Fitting a three-helix minibinder to a Parabacteroides protein

A leucine on one of the target's helices stood out at this site, with phenylalanines and methionines of the starting binder gathered around it. The target was a DUF6057 family protein from Parabacteroides, possibly just one domain, and the binder had 64 residues. None of these binders was made or assayed, so every structure and outcome is a prediction.

The target sequence was: MEENPLNKAALDYTIGTLLLSKDLPAIKTFVERFSGTEVLPALPEPLQQAVISYAEHDPEYCRKYGVTDKVLSEFSIFKQRVLGLRHARQNVATGIADYQPTFWYYLILSK

The starting binder was: MSKKSKFYKKNEKFMKYLEKFFGPEPVEAFAEGMDEALEKDGESIKEFPNKVLNKFFGIPKKKQ

Predicted starting complex, target first:
Amino acid sequence: MEENPLNKAALDYTIGTLLLSKDLPAIKTFVERFSGTEVLPALPEPLQQAVISYAEHDPEYCRKYGVTDKVLSEFSIFKQRVLGLRHARQNVATGIADYQPTFWYYLILSK
Amino acid sequence: MSKKSKFYKKNEKFMKYLEKFFGPEPVEAFAEGMDEALEKDGESIKEFPNKVLNKFFGIPKKKQ
């Protein structure tokens, strides 16, 4: 009832396109409109990572829109590692290569 | 094969991560769409990462 295959395919295409285009303002509008509804009852993990990216350190906002404490904690670790690498003047891409399967790495380092 | 997309190969670990949530067919379609968009208009895709880097992590904006 919540979704049929055509509606899910359109939703997935919209989410995937927004993530790959890195369109954070559009992601924000999309999440604020649809999060918690029958269309989007839960955020897939890559979308949670995007919410953190545009929320600029607002964890209460992130929790409101469905970001889990696990993802918030992972972001804190990721951020501290990036800042530490920059402070030490070390290569960020190499130092966070283990984050390649995240939206955060894609956002910062993909072209 | 669909997994030969230039964009997919360039971002392979992220693409495989997305497949866990969307399945392989939609992700390859996304990647092929990105190949086409980058060949046609890469401007908007490239400028957004620099704004995020500068604002979110304090990295200098003048990469652009």

That leucine was the target's Leu20. Each trial mutated the template, meaning the best design up to that point.

The first trial, L18K with F56I, gave a large predicted loss. The binder's Leu18, in helix 1, had rested on the target's Pro46, and Phe56, in helix 3, on the target's Ser53, Glu56 and Phe75. Adding a charge at one hydrophobic contact and shrinking another could each have been costly, but the variant could not be placed reliably. The starting design remained the template.

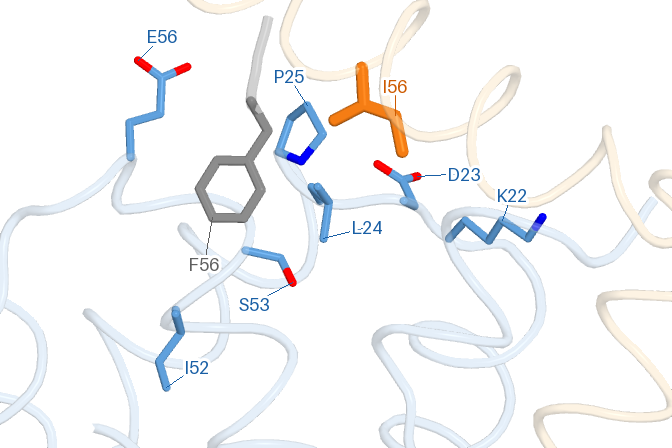
F56I overlaid on the earlier pose near the target's Ile52, Ser53 and Glu56, with the old side chain gray, the new one orange and target residues blue. Here and below, any dashes link polar atoms that lie close in one sampled model; the discussion ignores those that don't recur across predictions.

N50R and F57M together brought a large predicted gain and became part of the template. Asn50 had made no lasting contact, whereas arginine formed a salt bridge with the target's Asp23. Position 57 left the target's Lys79, Val82 and Ile108 for its Phe34, and the binder's Phe56 now met the target's Leu11, Thr14 and Phe30. Helix 3 had apparently found a different seat, though neither mutation could be credited alone.

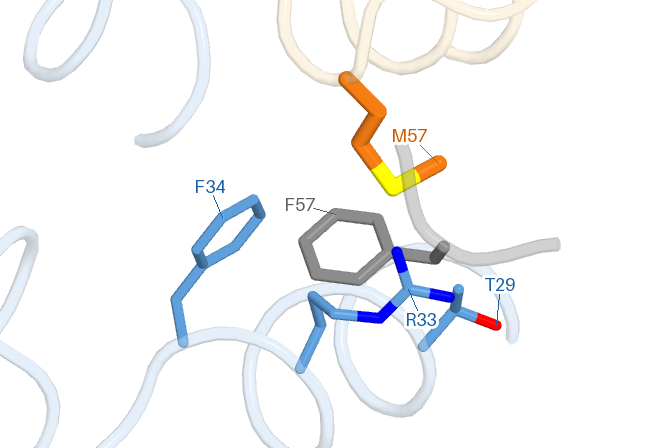
F57M near the target's Arg33 and Phe34, with the old binder overlaid on the new pose.

F14L with M34I was predicted to be severely damaging and was dropped. The binder's Phe14 had spanned the target's Leu20, Thr102, Phe103 and Tyr106, while leucine reached only Tyr106. Position 34, in helix 2, kept its contact with Leu20, so the missing ring was the likelier cause.

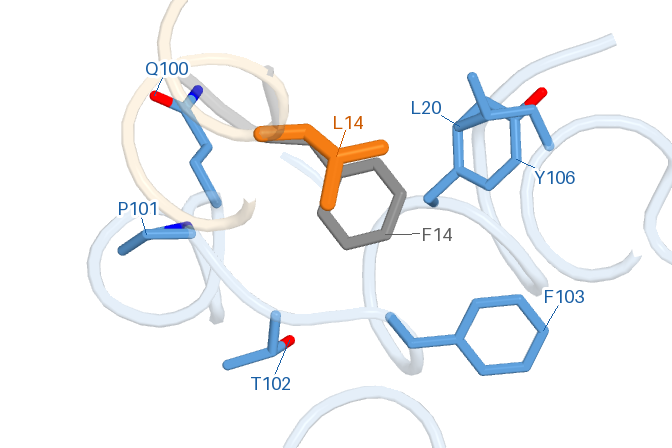
F14L among the target's Leu20, Thr102, Phe103 and Tyr106.

The next trial combined F7I, A29F and F48M, for a predicted loss that left the template unchanged. Ile7 only grazed the target's Leu20 and Tyr106, where phenylalanine had packed. Met48 kept the target's Thr17 but gave up its Tyr13, and the new ring at 29 simply touched that same tyrosine, as alanine had. Thinner packing at 7 and 48 may have been responsible.

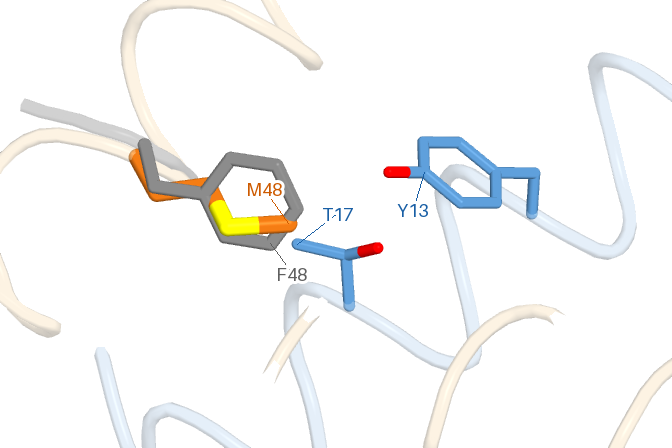
F48M beside the target's Tyr13 and Thr17.

A29Q, F56I and M57F were expected to hurt as a group and were discarded. The binder's Phe56 had covered the target's Ala10, Leu11, Thr14, Phe30 and Phe34, but the shorter, branched isoleucine held only Ala10. Gln29 hardly reached the target's Tyr13, and position 57 stayed on the target's Phe34. The vacated hydrophobic patch seemed the best explanation.

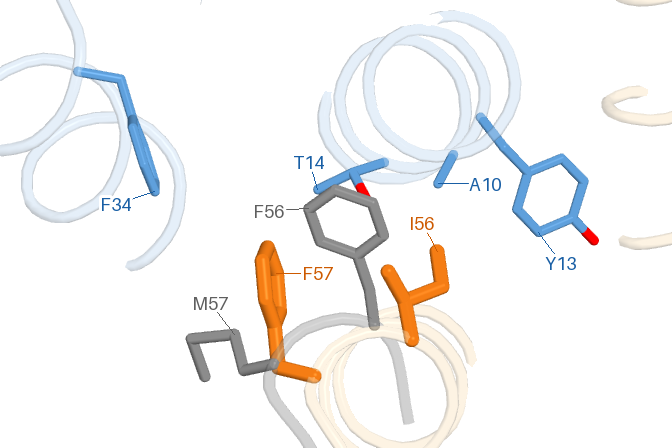
F56I and M57F near the target's Ala10, Thr14 and Phe34, with the old binder overlaid on the new pose.

From M15L and P49E came a large predicted loss, and neither was kept. Leu15 touched the target's Leu20 just as methionine had. In helix 3, however, Pro49 had lain against the target's Ser21 and Asp23, and glutamate put a negative charge beside that aspartate. The salt bridge from the binder's Arg50 vanished too, consistent with repulsion disturbing this region.

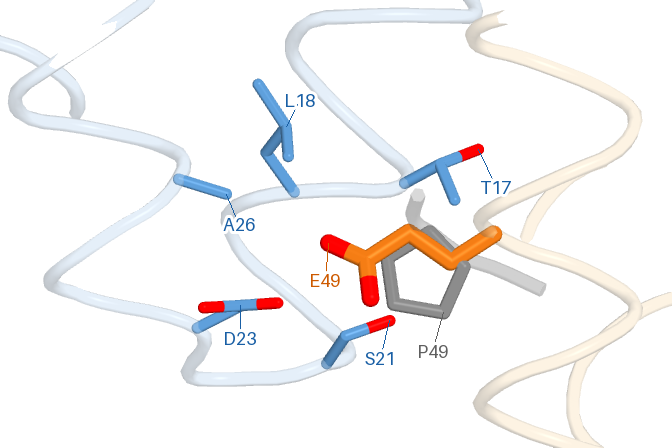
P49E near the target's Thr17, Leu18 and Asp23.

F14A with M34H was also expected to hurt badly, so the template stood. Alanine removed the ring lying between the target's Leu20 and Tyr106, and histidine brought polarity to another Leu20 contact. Both plausibly weakened this hydrophobic cluster, but no dependable pose emerged to show how.

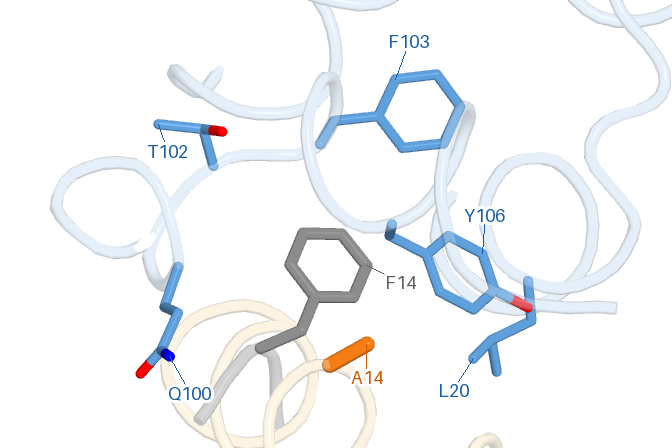
F14A near the target's Leu20, Phe103 and Tyr106.

P49A, tried alone, was predicted to be advantageous and entered the template. Where proline had touched the target's Ser21 and Asp23, alanine settled on its Thr17 and Leu18. The binder's Ile45 also reached Ser21, and its Met34 reached Thr17. A small side chain that suits a helix probably let the two surfaces nest better.

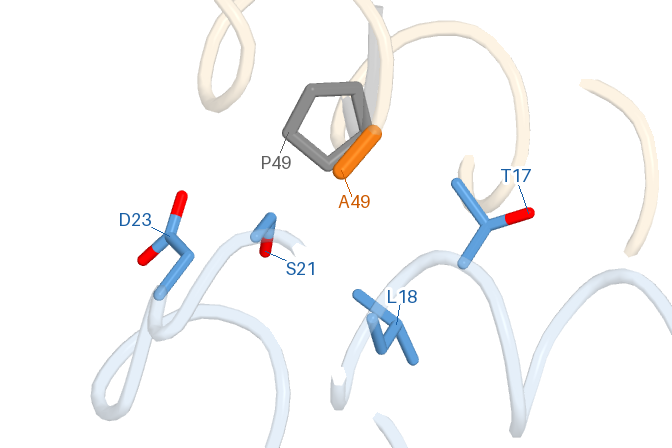
P49A among the target's Thr17, Leu18, Ser21 and Asp23.

A49M with R50W produced a large predicted loss and was set aside. The binder's Ala49 had sat against the target's Thr17 and Leu18, and Arg50 against its Ala26. The variant's position was too uncertain to read, although crowding at 49 or losing the positive charge near the target's Asp23 were reasonable suspects.

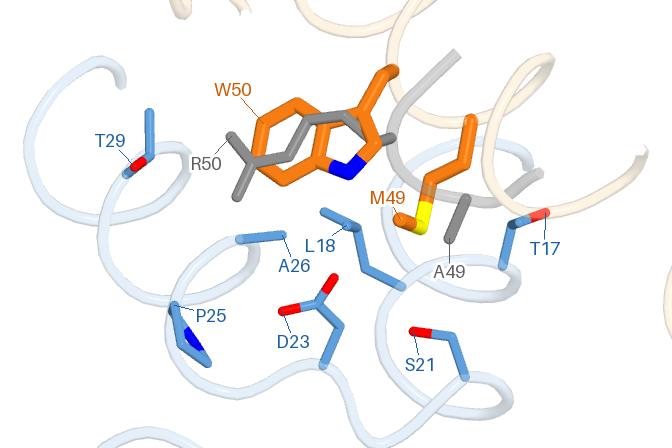
A49M and R50W overlaid on the earlier pose near the target's Thr17, Leu18, Asp23 and Ala26.

K13H, F21S and F30I jointly gave a predicted gain and were carried forward. His13 stayed against the target's Gln100 without lysine's hydrogen bond. The binder's new Ser21 kept the target's Pro46 but not Glu45, and Ile30 kept the target's Tyr13 and Gly16 but not Asp12. Elsewhere, the binder's Phe14, Leu18 and Pro26 picked up the target's Leu19, Leu20 and Asp12, respectively. Trimming the rings may have let neighbors move closer, but no single mutation was isolated.

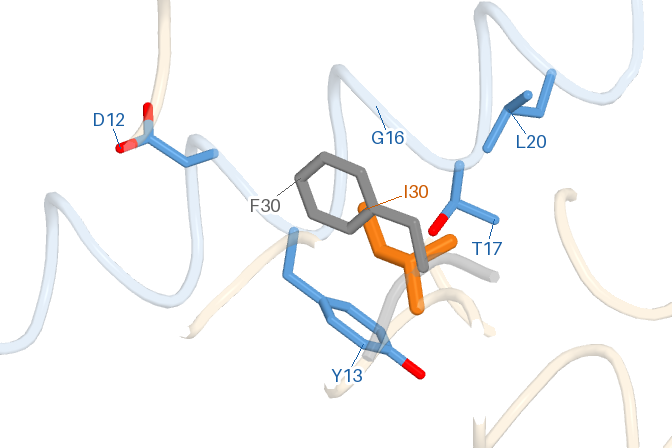
F30I beside the target's Asp12, Tyr13 and Gly16.

F7L, N11G and Y17W were predicted to be highly damaging together, and the template stayed. The binder's Tyr17 had hydrogen bonded to the target's Glu45 and Gln49. Tryptophan covered much the same surface but, lacking the hydroxyl, made neither bond. Gly11 nearly lost the target's Tyr106 and may have loosened helix 1, while Leu7 still touched Leu20. Either of the first two effects could have mattered.

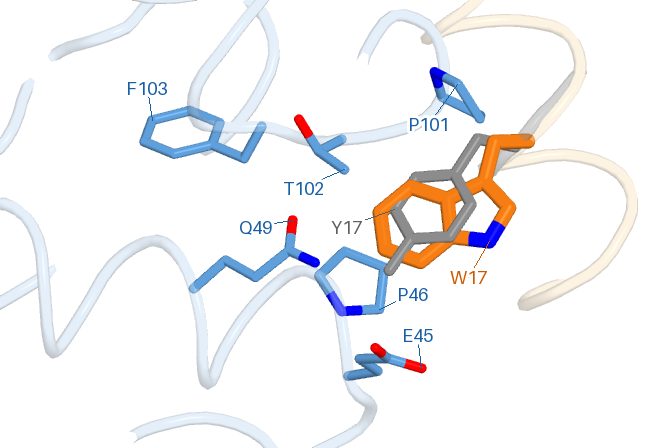
Y17W near the target's Glu45, Pro46, Gln49 and Pro101.

M34I with K62P was expected to help, and the pair joined the template. Ile34 kept the target's Leu20 and released its Thr17, which the binder's Ile30 took up. In the binder's tail, Lys62 had no consistent partner, whereas the more rigid proline lay on the target's Asn4. The credit could not be divided, but the result strengthened the suspicion that F14L had caused the earlier loss involving M34I.

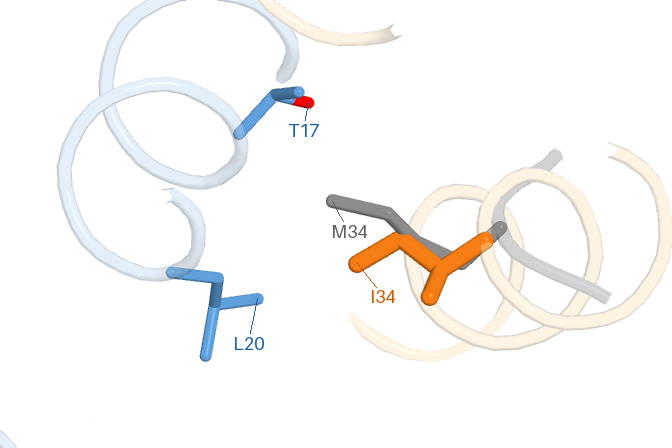
M34I beside the target's Thr17 and Leu20.

I45V with F56E registered a predicted loss and was not retained. Valine preserved the contact with the target's Ser21. Glutamate, replacing the binder's broadly packed Phe56, merely brushed the target's Leu6, Ala10 and Thr14. A carboxylate was presumably a poor match for this largely nonpolar patch.

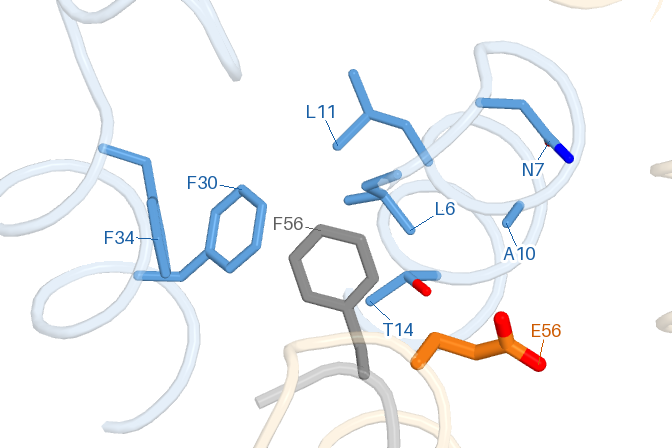
F56E near the target's Ala10, Leu11, Thr14, Phe30 and Phe34.

F22N and P62G were likewise expected to hurt, leaving the template as it was. The binder's Phe22 had packed against the target's Asp12, Ile15 and Pro44. Asparagine kept only Asp12, adding a hydrogen bond to its backbone, and glycine let go of the target's Asn4. The new bond apparently did not repay the packing lost at the two positions.

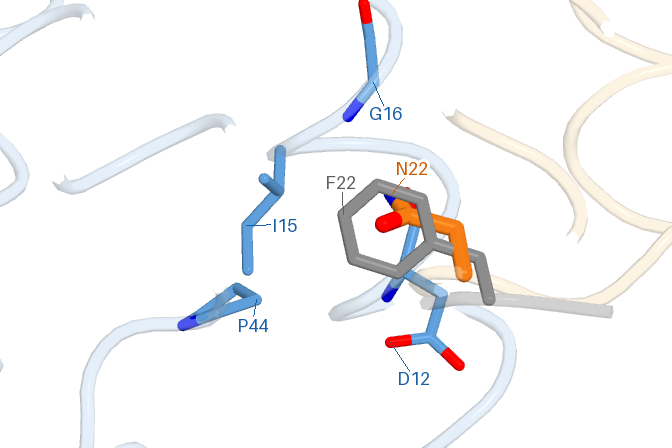
F22N near the target's Asp12, Ile15 and Pro44.

N11H with I45V was predicted to be tolerated, with no real change, so the template was kept. Histidine leaned on the target's Tyr106 as asparagine had, and valine again met the target's Ser21. This pointed to F56E as the probable cause of the earlier loss involving I45V.

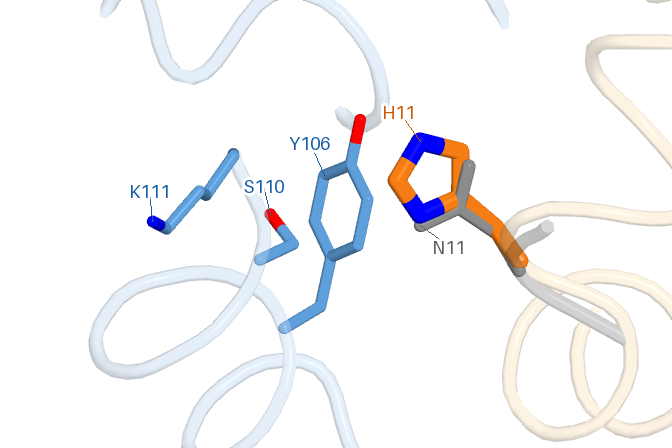
N11H near the target's Tyr106, Ser110 and Lys111.

K3S, P26T and I45V came out neutral in the prediction and were not adopted. Position 3 stayed out of steady contact, and Val45 remained on the target's Ser21. At position 26, in helix 2, threonine kept proline's contact with the target's Asp12 and added its Tyr13, without evident benefit.

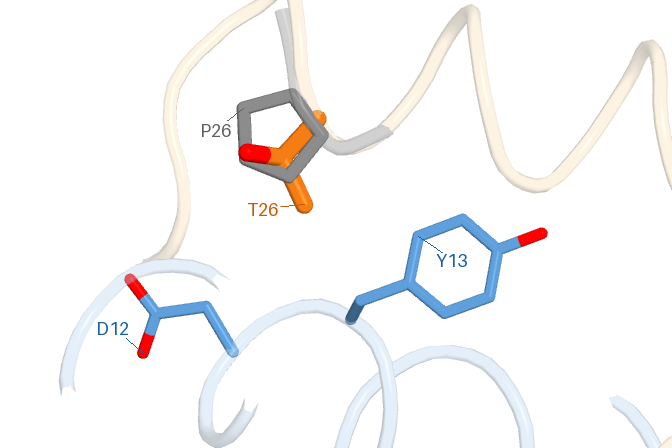
P26T beside the target's Asp12 and Tyr13.

The best design was therefore the template that came from M34I and K62P, which also carried K13H, F21S, F30I, P49A, N50R and F57M. It represented a large predicted gain over the start, with a confidently modelled interface.

Its sequence was: MSKKSKFYKKNEHFMKYLEKSFGPEPVEAIAEGIDEALEKDGESIKEFARKVLNKFMGIPKPKQ

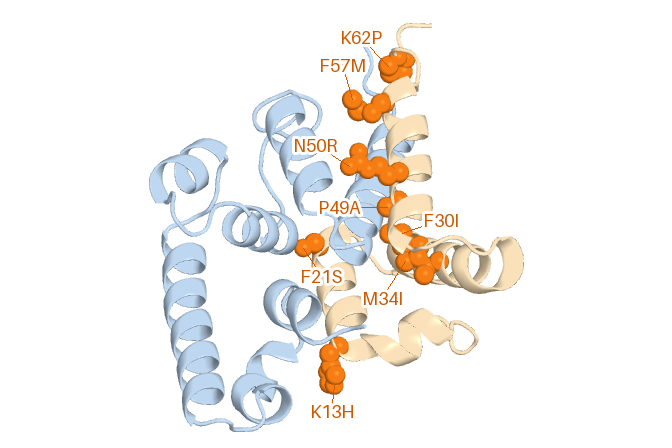
The final complex, with the target pale blue, the binder pale orange and side chains that differ from the start shown as orange spheres.

What did this target want? Although most mutations were tested in groups, the predictions favored phenylalanine at binder position 14, between the target's Leu20 and Tyr106, and at 56, over its Leu11, Phe30 and Phe34. They supported keeping the binder's Phe7, Phe22 and Phe48 for packing, and Tyr17 for hydrogen bonds to the target's Glu45 and Gln49. Aliphatic side chains suited binder positions 30, 34 and 57. Position 49 did best with a small alanine, beside an arginine at 50 facing the target's Asp23, while proline at 62 offered a tail contact.

Binder positions 3, 26 and 45 were forgiving, and 11 accepted histidine. The things to avoid, by these predictions, were smaller side chains at 14 or 56, negative charge at 49 or 56, and added bulk at 49 and 50.